# A minibinder against a CdiI C-terminal domain

The target is a CdiI C-terminal domain-containing protein from Actinomycetes.

Target sequence: MGDFQEEFHASLSFWSADDYRRSWRVAFSALADDPAATSCLVTSITDPATSNFIFCWPLYRSDETVFVQNSLIFLEELTCPFDPAVPWRSVLPRETVGEEGQPISEWTTNMTALRDFFSD

Starting binder: MSRRRRRVETVVVPESEEDEIIIAALEMFLAGLSEDARSVTVTLTRFTGEDGSRYVLITVRAD

This is the structural model for those sequences.
Amino acid sequence: MGDFQEEFHASLSFWSADDYRRSWRVAFSALADDPAATSCLVTSITDPATSNFIFCWPLYRSDETVFVQNSLIFLEELTCPFDPAVPWRSVLPRETVGEEGQPISEWTTNMTALRDFFSD
Amino acid sequence: MSRRRRRVETVVVPESEEDEIIIAALEMFLAGLSEDARSVTVTLTRFTGEDGSRYVLITVRAD
Repeated sequence: MGDFQEEFHASLSFWSADDYRRSWRVAFSALADDPAATSCLVTSITDPATSNFIFCWPLYRSDETVFVQNSLIFLEELTCPFDPAVPWRSVLPRETVGEEGQPISEWTTNMTALRDFFSD
Repeated sequence: MSRRRRRVETVVVPESEEDEIIIAALEMFLAGLSEDARSVTVTLTRFTGEDGSRYVLITVRAD
């Protein structure tokens, strides 16, 4: 049986733990404000001025359903500079099939679960 | 005397509980960040148990 594995790895060399937590709360607020929002949880960031990639989990909201993927933001391909305060602006529209026709790995959750996770 | 502090936490969740899997992964990631570590890795591994059911193994490692 061919099981597969996803992983994400956070470096704490640029952002502290509190920076990641704050960014995630802001990302959730953007998601909560619009039933069709695209947001993202930055899972690893190093200095954008010298980095090639940012790692994130895009959050694609469709009403109360939220689709979660695992992606790279390729900084050299952005038309505008990456802005860590609004990272979801660098996230591409949702796709479920890659350029080669392969399924893209995706998880499904919902706004109730996320709201509970982010509540104080 | 230990050379390095290393924390490994593991949880197994049925694959059908996707919202719980995502929430658990987020919780374990943030908990790992609080470990005064230099990095945190979260791994999600899908597998079939001996009972034929599908599961996800969630592992966090703080280093």

All structures and effects on binding described here are computational predictions, not measurements.

## The entrance to strand 2

Under E35D and R38E, predicted binding is essentially unaffected. Binder position 35 sits in a loop and makes no steady target contact with either side chain. Position 38, on strand 2, hydrogen-bonds to target L12 through the backbone, which glutamate does just as arginine did. That probably explains why the charge reversal is tolerated. The starting design remains the current lead.

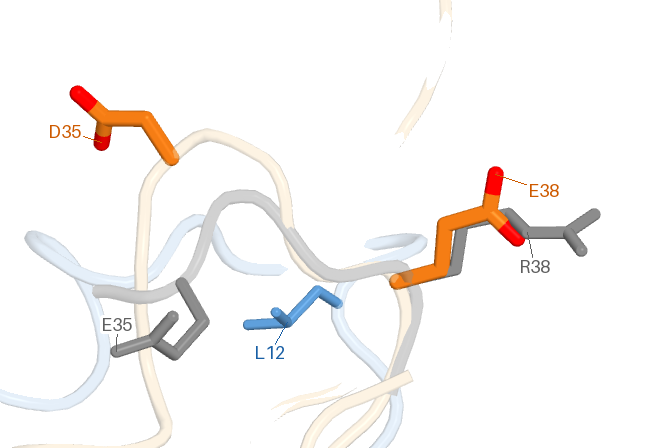
R38E and E35D near target L12, with old side chains in gray, new ones in orange and target residues in blue. Here and below, any dashes link polar atoms that lie close in one sampled model; some don't hold up in repeat predictions, and the text doesn't count them.

## Helix 1 and the neighboring strand

The E27D/F29V variant's predicted affinity stays about level with the current lead. Both mutations shorten side chains on helix 1. D27 only grazes target F117, against which the glutamate packed, and V29 keeps target W24 but gives up target A10 and T43. The contacts don't explain why these losses cost so little. Neither mutation is kept.

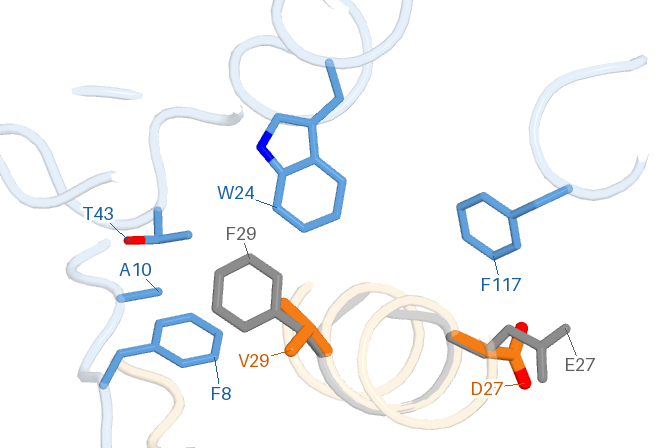
F29V and E27D with target F8, A10, W24, T43 and F117.

For I21R with V42Y, the predicted consequence is a loss in complex formation. In the current lead, binder I21 lies against target W107, and V42 both pairs with the backbone of target F8 and packs on its ring. The variant cannot be placed on the target with confidence, so there are no new contacts to read. A charge at 21 or a bulky ring at 42 could each disrupt a hydrophobic contact, and the pair is dropped.

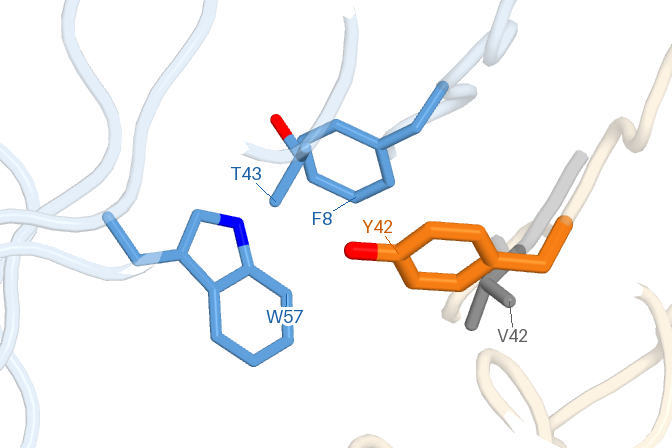
V42Y with target F8, T43 and W57.

Predicted binding after F29W and V42S is reduced. The tryptophan keeps the phenylalanine's contacts with target A10, W24 and T43 and adds F8, while S42 retains both the backbone pairing and a contact with F8. Binder S34 loses its hydrogen bond to target R21, though the backbone of L33 picks one up. A small polar serine may suit this aromatic neighborhood poorly, or the tryptophan may crowd it, but the variant cannot separate the two. It is set aside.

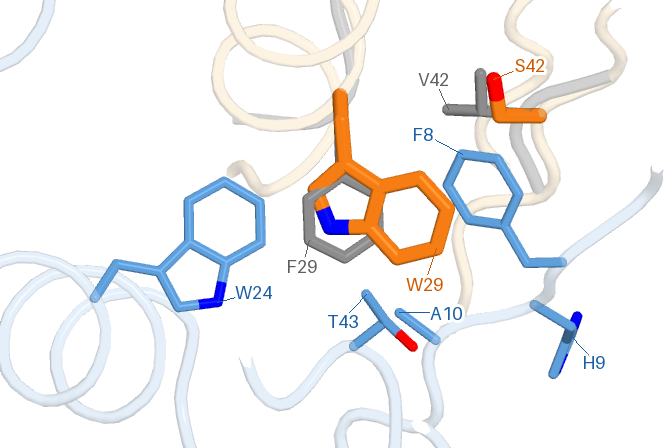
F29W and V42S with target F8, H9, A10, W24 and T43.

When introduced into this binder, I22V and L26M improve predicted binding. V22 touches the same target residues as the isoleucine: V68, W107 and T109. M26 keeps the leucine's contacts with target W24, L41, W57 and F117 and extends to L114 and F118, while binder E18 gains packing against target W107. A long, flexible methionine plausibly fills this hydrophobic pocket more completely, although neither mutation is tested alone. This variant becomes the current lead.

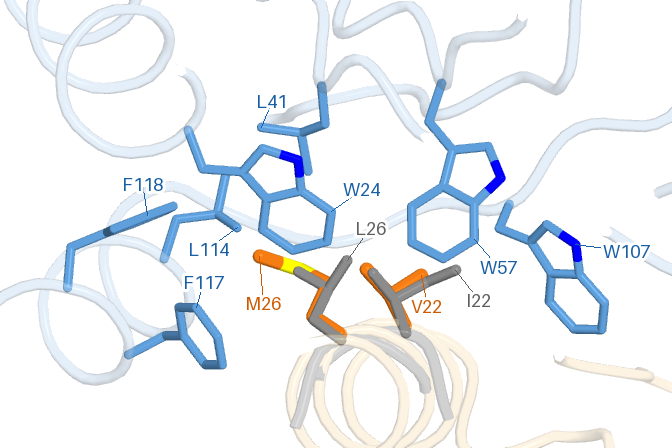
L26M and I22V with target W24, L41, W57, W107, L114, F117 and F118.

Owing to V22T and I23W, the modelled complex weakens. Threonine is about the size of valine, but its hydroxyl trades packing on target V68 and W107 for a hydrogen bond to W107. W23 keeps target F117 but leaves A113 for D116. Binder I21 and R46 also come off W107, and S34 loses its hydrogen bond to target R21. The loss of nonpolar packing around W107 is a likely cause, though either mutation could contribute. The lead is unchanged.

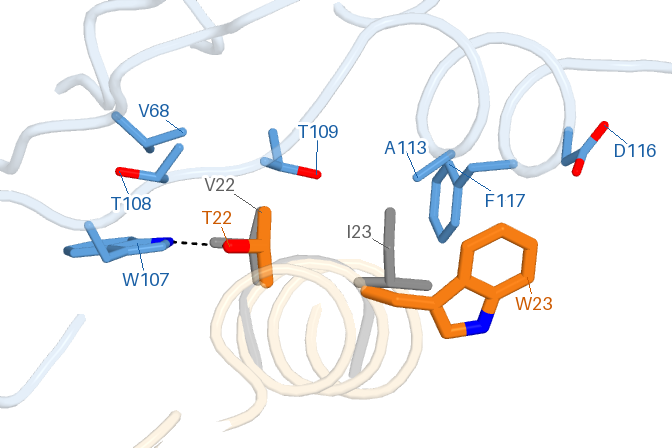
V22T and I23W with target V68, W107, T108, T109, A113, D116 and F117.

## Along strand 2 and the helix beside it

With A37S and R38F, binding is predicted to be much the same. Binder loop residue 37 only brushes target L12, whether alanine or serine. F38 keeps the backbone hydrogen bond to L12 and finds no packing partner for its ring, again suggesting that the main chain does the work here. Neither mutation is carried forward.

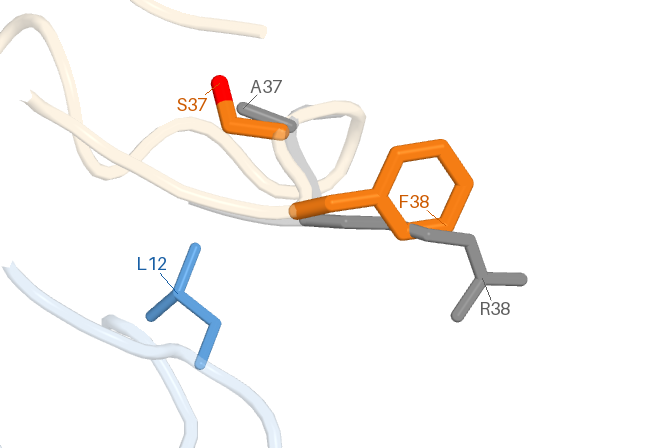
R38F and A37S beside target L12.

The F29V/R46T variant's computed affinity sinks below the current lead's. V29 loses target A10 and T43, keeps W24, and touches F8 and W57. On strand 2, the long arginine lay across target M1, F4 and W107, whereas T46 hydrogen-bonds to the F4 backbone and packs only on F4. Since F29V was tolerated earlier, the arginine's lost reach is the likelier cause, though that earlier variant had a different background and partner mutation. The pair is discarded.

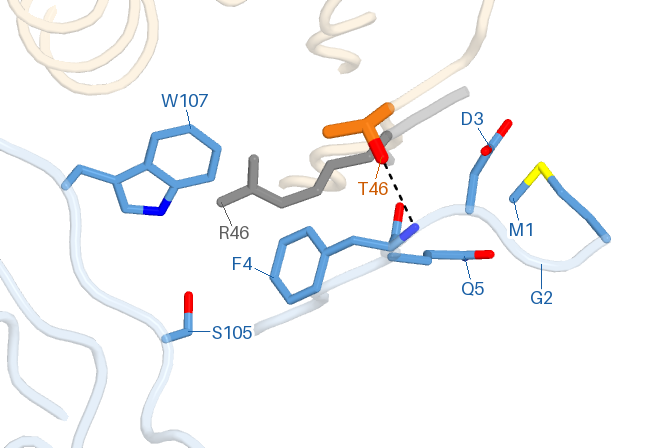
R46T with target M1, G2, D3, F4, Q5, S105 and W107.

V42L with T45L brings a predicted gain in complex formation. L42 preserves the backbone pairing and packing with target F8 and now reaches W57. L45 packs on target Q5, which the threonine hardly touched. Binder F29 also gains contact with W57, while M26 gives it up. Set beside the serine and tyrosine variants, this suggests that position 42 suits a medium-sized aliphatic side chain. Both mutations enter the current lead.

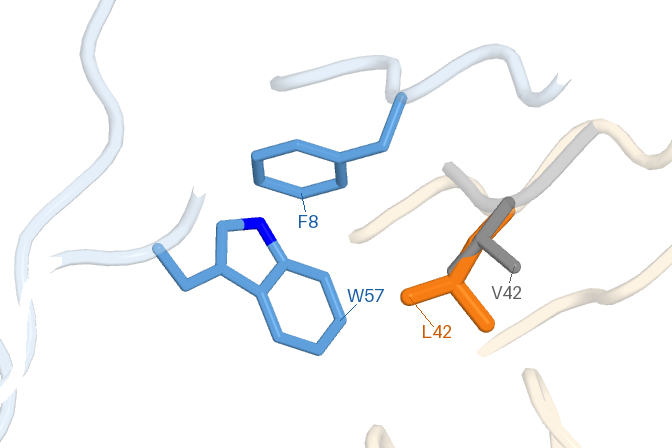
V42L with target F8 and W57.

## The two sides of target W107

Binding after D19T and I21V is predicted to improve. Near the start of helix 1, the aspartate packed on target T109 and made a backbone hydrogen bond with T108. The threonine instead hydrogen-bonds to T109 and N110, a polar patch that should suit a short hydroxyl side chain. V21 still rests on target W107, and binder E15 now packs there too, while R54 loses contact with target M1. The credit cannot be divided between the mutations, and both are carried forward as the current lead.

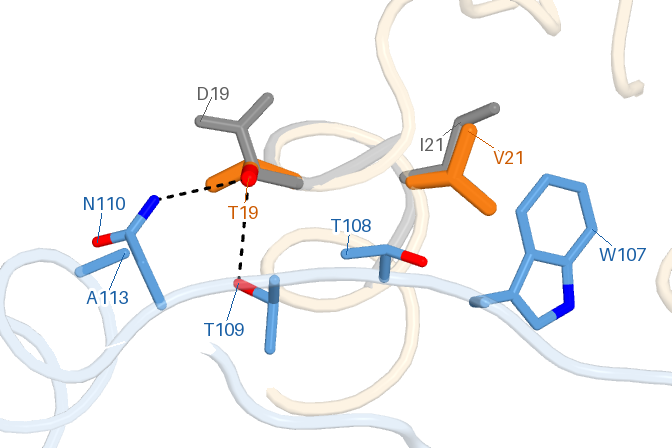
D19T and I21V with target W107, T108, T109, N110 and A113.

Introduced together, A37Q and L44Y impair predicted binding. Q37, like the alanine, scarcely meets target L12. Y44 holds the backbone pairing with target E6 but loses the leucine's packing on F8 and W107. Position 44 is the more likely culprit: leucine seems to fit between these aromatic residues in a way that the larger, stiffer tyrosine does not. The lead keeps A37 and L44.

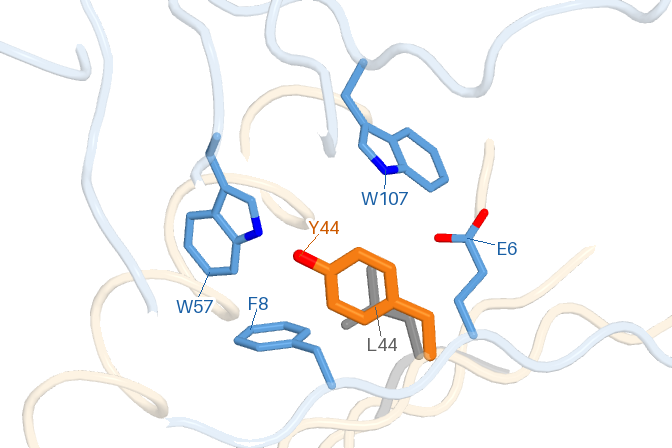
L44Y with target E6, F8, W57 and W107.

## The margins of the strand and helix

With R38E and S39T, the modelled complex holds about as before. E38 maintains the backbone bond to target L12. Binder S39 only skims target A10 and L12, and the threonine skims A10 alone. Further along the strand, packing on target E7 passes from binder T41 to binder T43. Neither mutated side chain appears to bear much load, and the lead stays as it is.

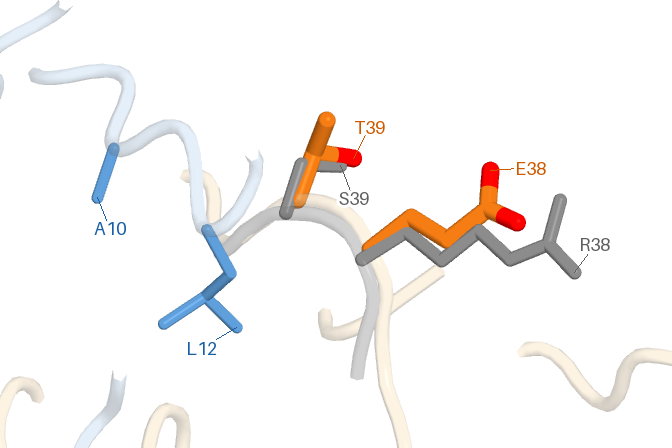
R38E and S39T with target A10 and L12.

Under E35D and R38E, now applied to the current lead, predicted binding is again essentially unaffected. D35 comes just within reach of target A17, where the glutamate had no steady contact, and E38 pairs with the L12 backbone as the arginine does. The mutations accumulated elsewhere have apparently left this corner just as tolerant. The pair is not kept.

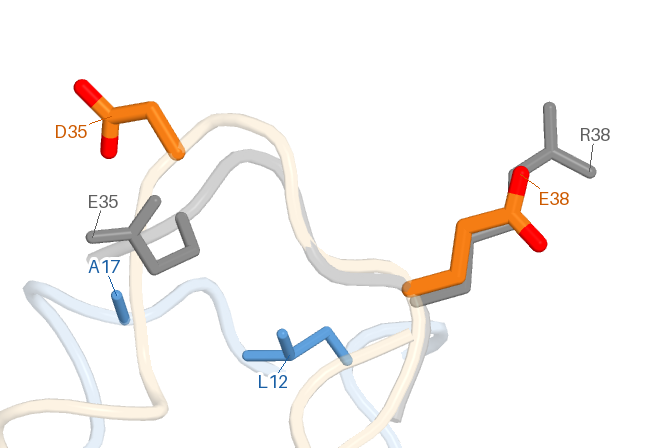
R38E and E35D with target L12 and A17.

The A37V/L45T variant's affinity is expected to stay roughly level with the current lead. V37 remains marginal to target L12. Restoring threonine at binder position 45 replaces packing on target Q5 with a hydrogen bond to it, and glutamine can offer either kind of contact. This hints that V42L supplied most of the earlier predicted gain from V42L/T45L. The lead retains A37 and L45.

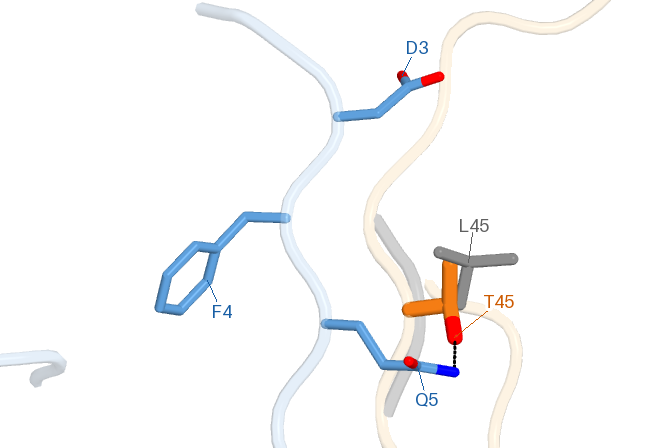
L45T with target D3, F4 and Q5.

E27R with R38E makes no appreciable difference to predicted complex formation. R27 has only a glancing contact with target F117, where the glutamate packed. E38 this time lacks the backbone bond to target L12 and merely brushes A10, S11 and L12. Even the pairing at this end of the strand may therefore be dispensable. Neither mutation is adopted.

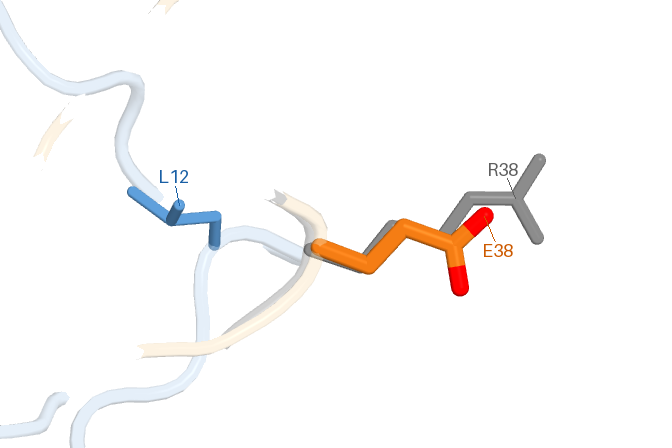
R38E beside target L12.

Predicted binding after E27R and L45T is about unchanged. R27 again loosens the contact with target F117, and T45 again swaps packing on target Q5 for a hydrogen bond. Variants with aspartate or arginine at binder position 27 all stay level, so its charge seems to matter little. The current lead stands.

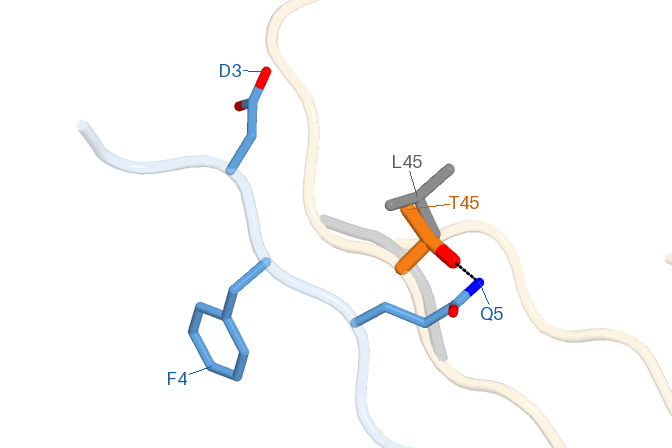
L45T with target D3, F4 and Q5.

## What the target asks of a binder

The best design overall carries D19T, I21V, I22V, L26M, V42L and T45L. Its modelled interface is confident, and it is predicted to bind far better than the starting design.

Final binder: MSRRRRRVETVVVPESEETEVVIAAMEMFLAGLSEDARSVTLTLLRFTGEDGSRYVLITVRAD

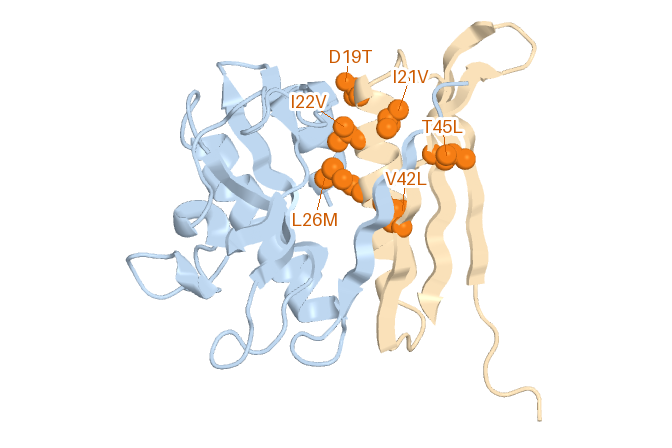
The whole final complex, with the target in pale blue, the binder in pale orange and the side chains that differ from the start as orange spheres.

The predictions favor a binder that pairs a strand with the target's backbone at F4, E6, F8 and A10 and lays a hydrophobic helix alongside. On the helix, they favor methionine at 26, reaching toward target L114 and F118, with I23 and L30 against target F117. F29 packs on target W24, though valine there can be tolerated. Small aliphatic residues at 21 and 22 cover target W107, and threonine at 19 hydrogen-bonds to target T109 and N110.

On the strand, the models favor leucine at 42 against target F8 and W57, and leucine at 44 against F8 and W107. They also favor arginine at 46, which in the final model packs on target F4 and W107, forms a salt bridge with E6 and hydrogen-bonds to S105. Binder positions 27, 35, 37, 38, 39 and 45 accept the substitutions tried with little predicted effect.

The changes to avoid, each seen only alongside another mutation, are charged or polar side chains at 21, 22 and 42, larger aromatics at 23, 29, 42 and 44, and a short side chain at 46. Above all, the predictions favor well-fitted nonpolar packing around target F8, W24, W57, W107 and F117.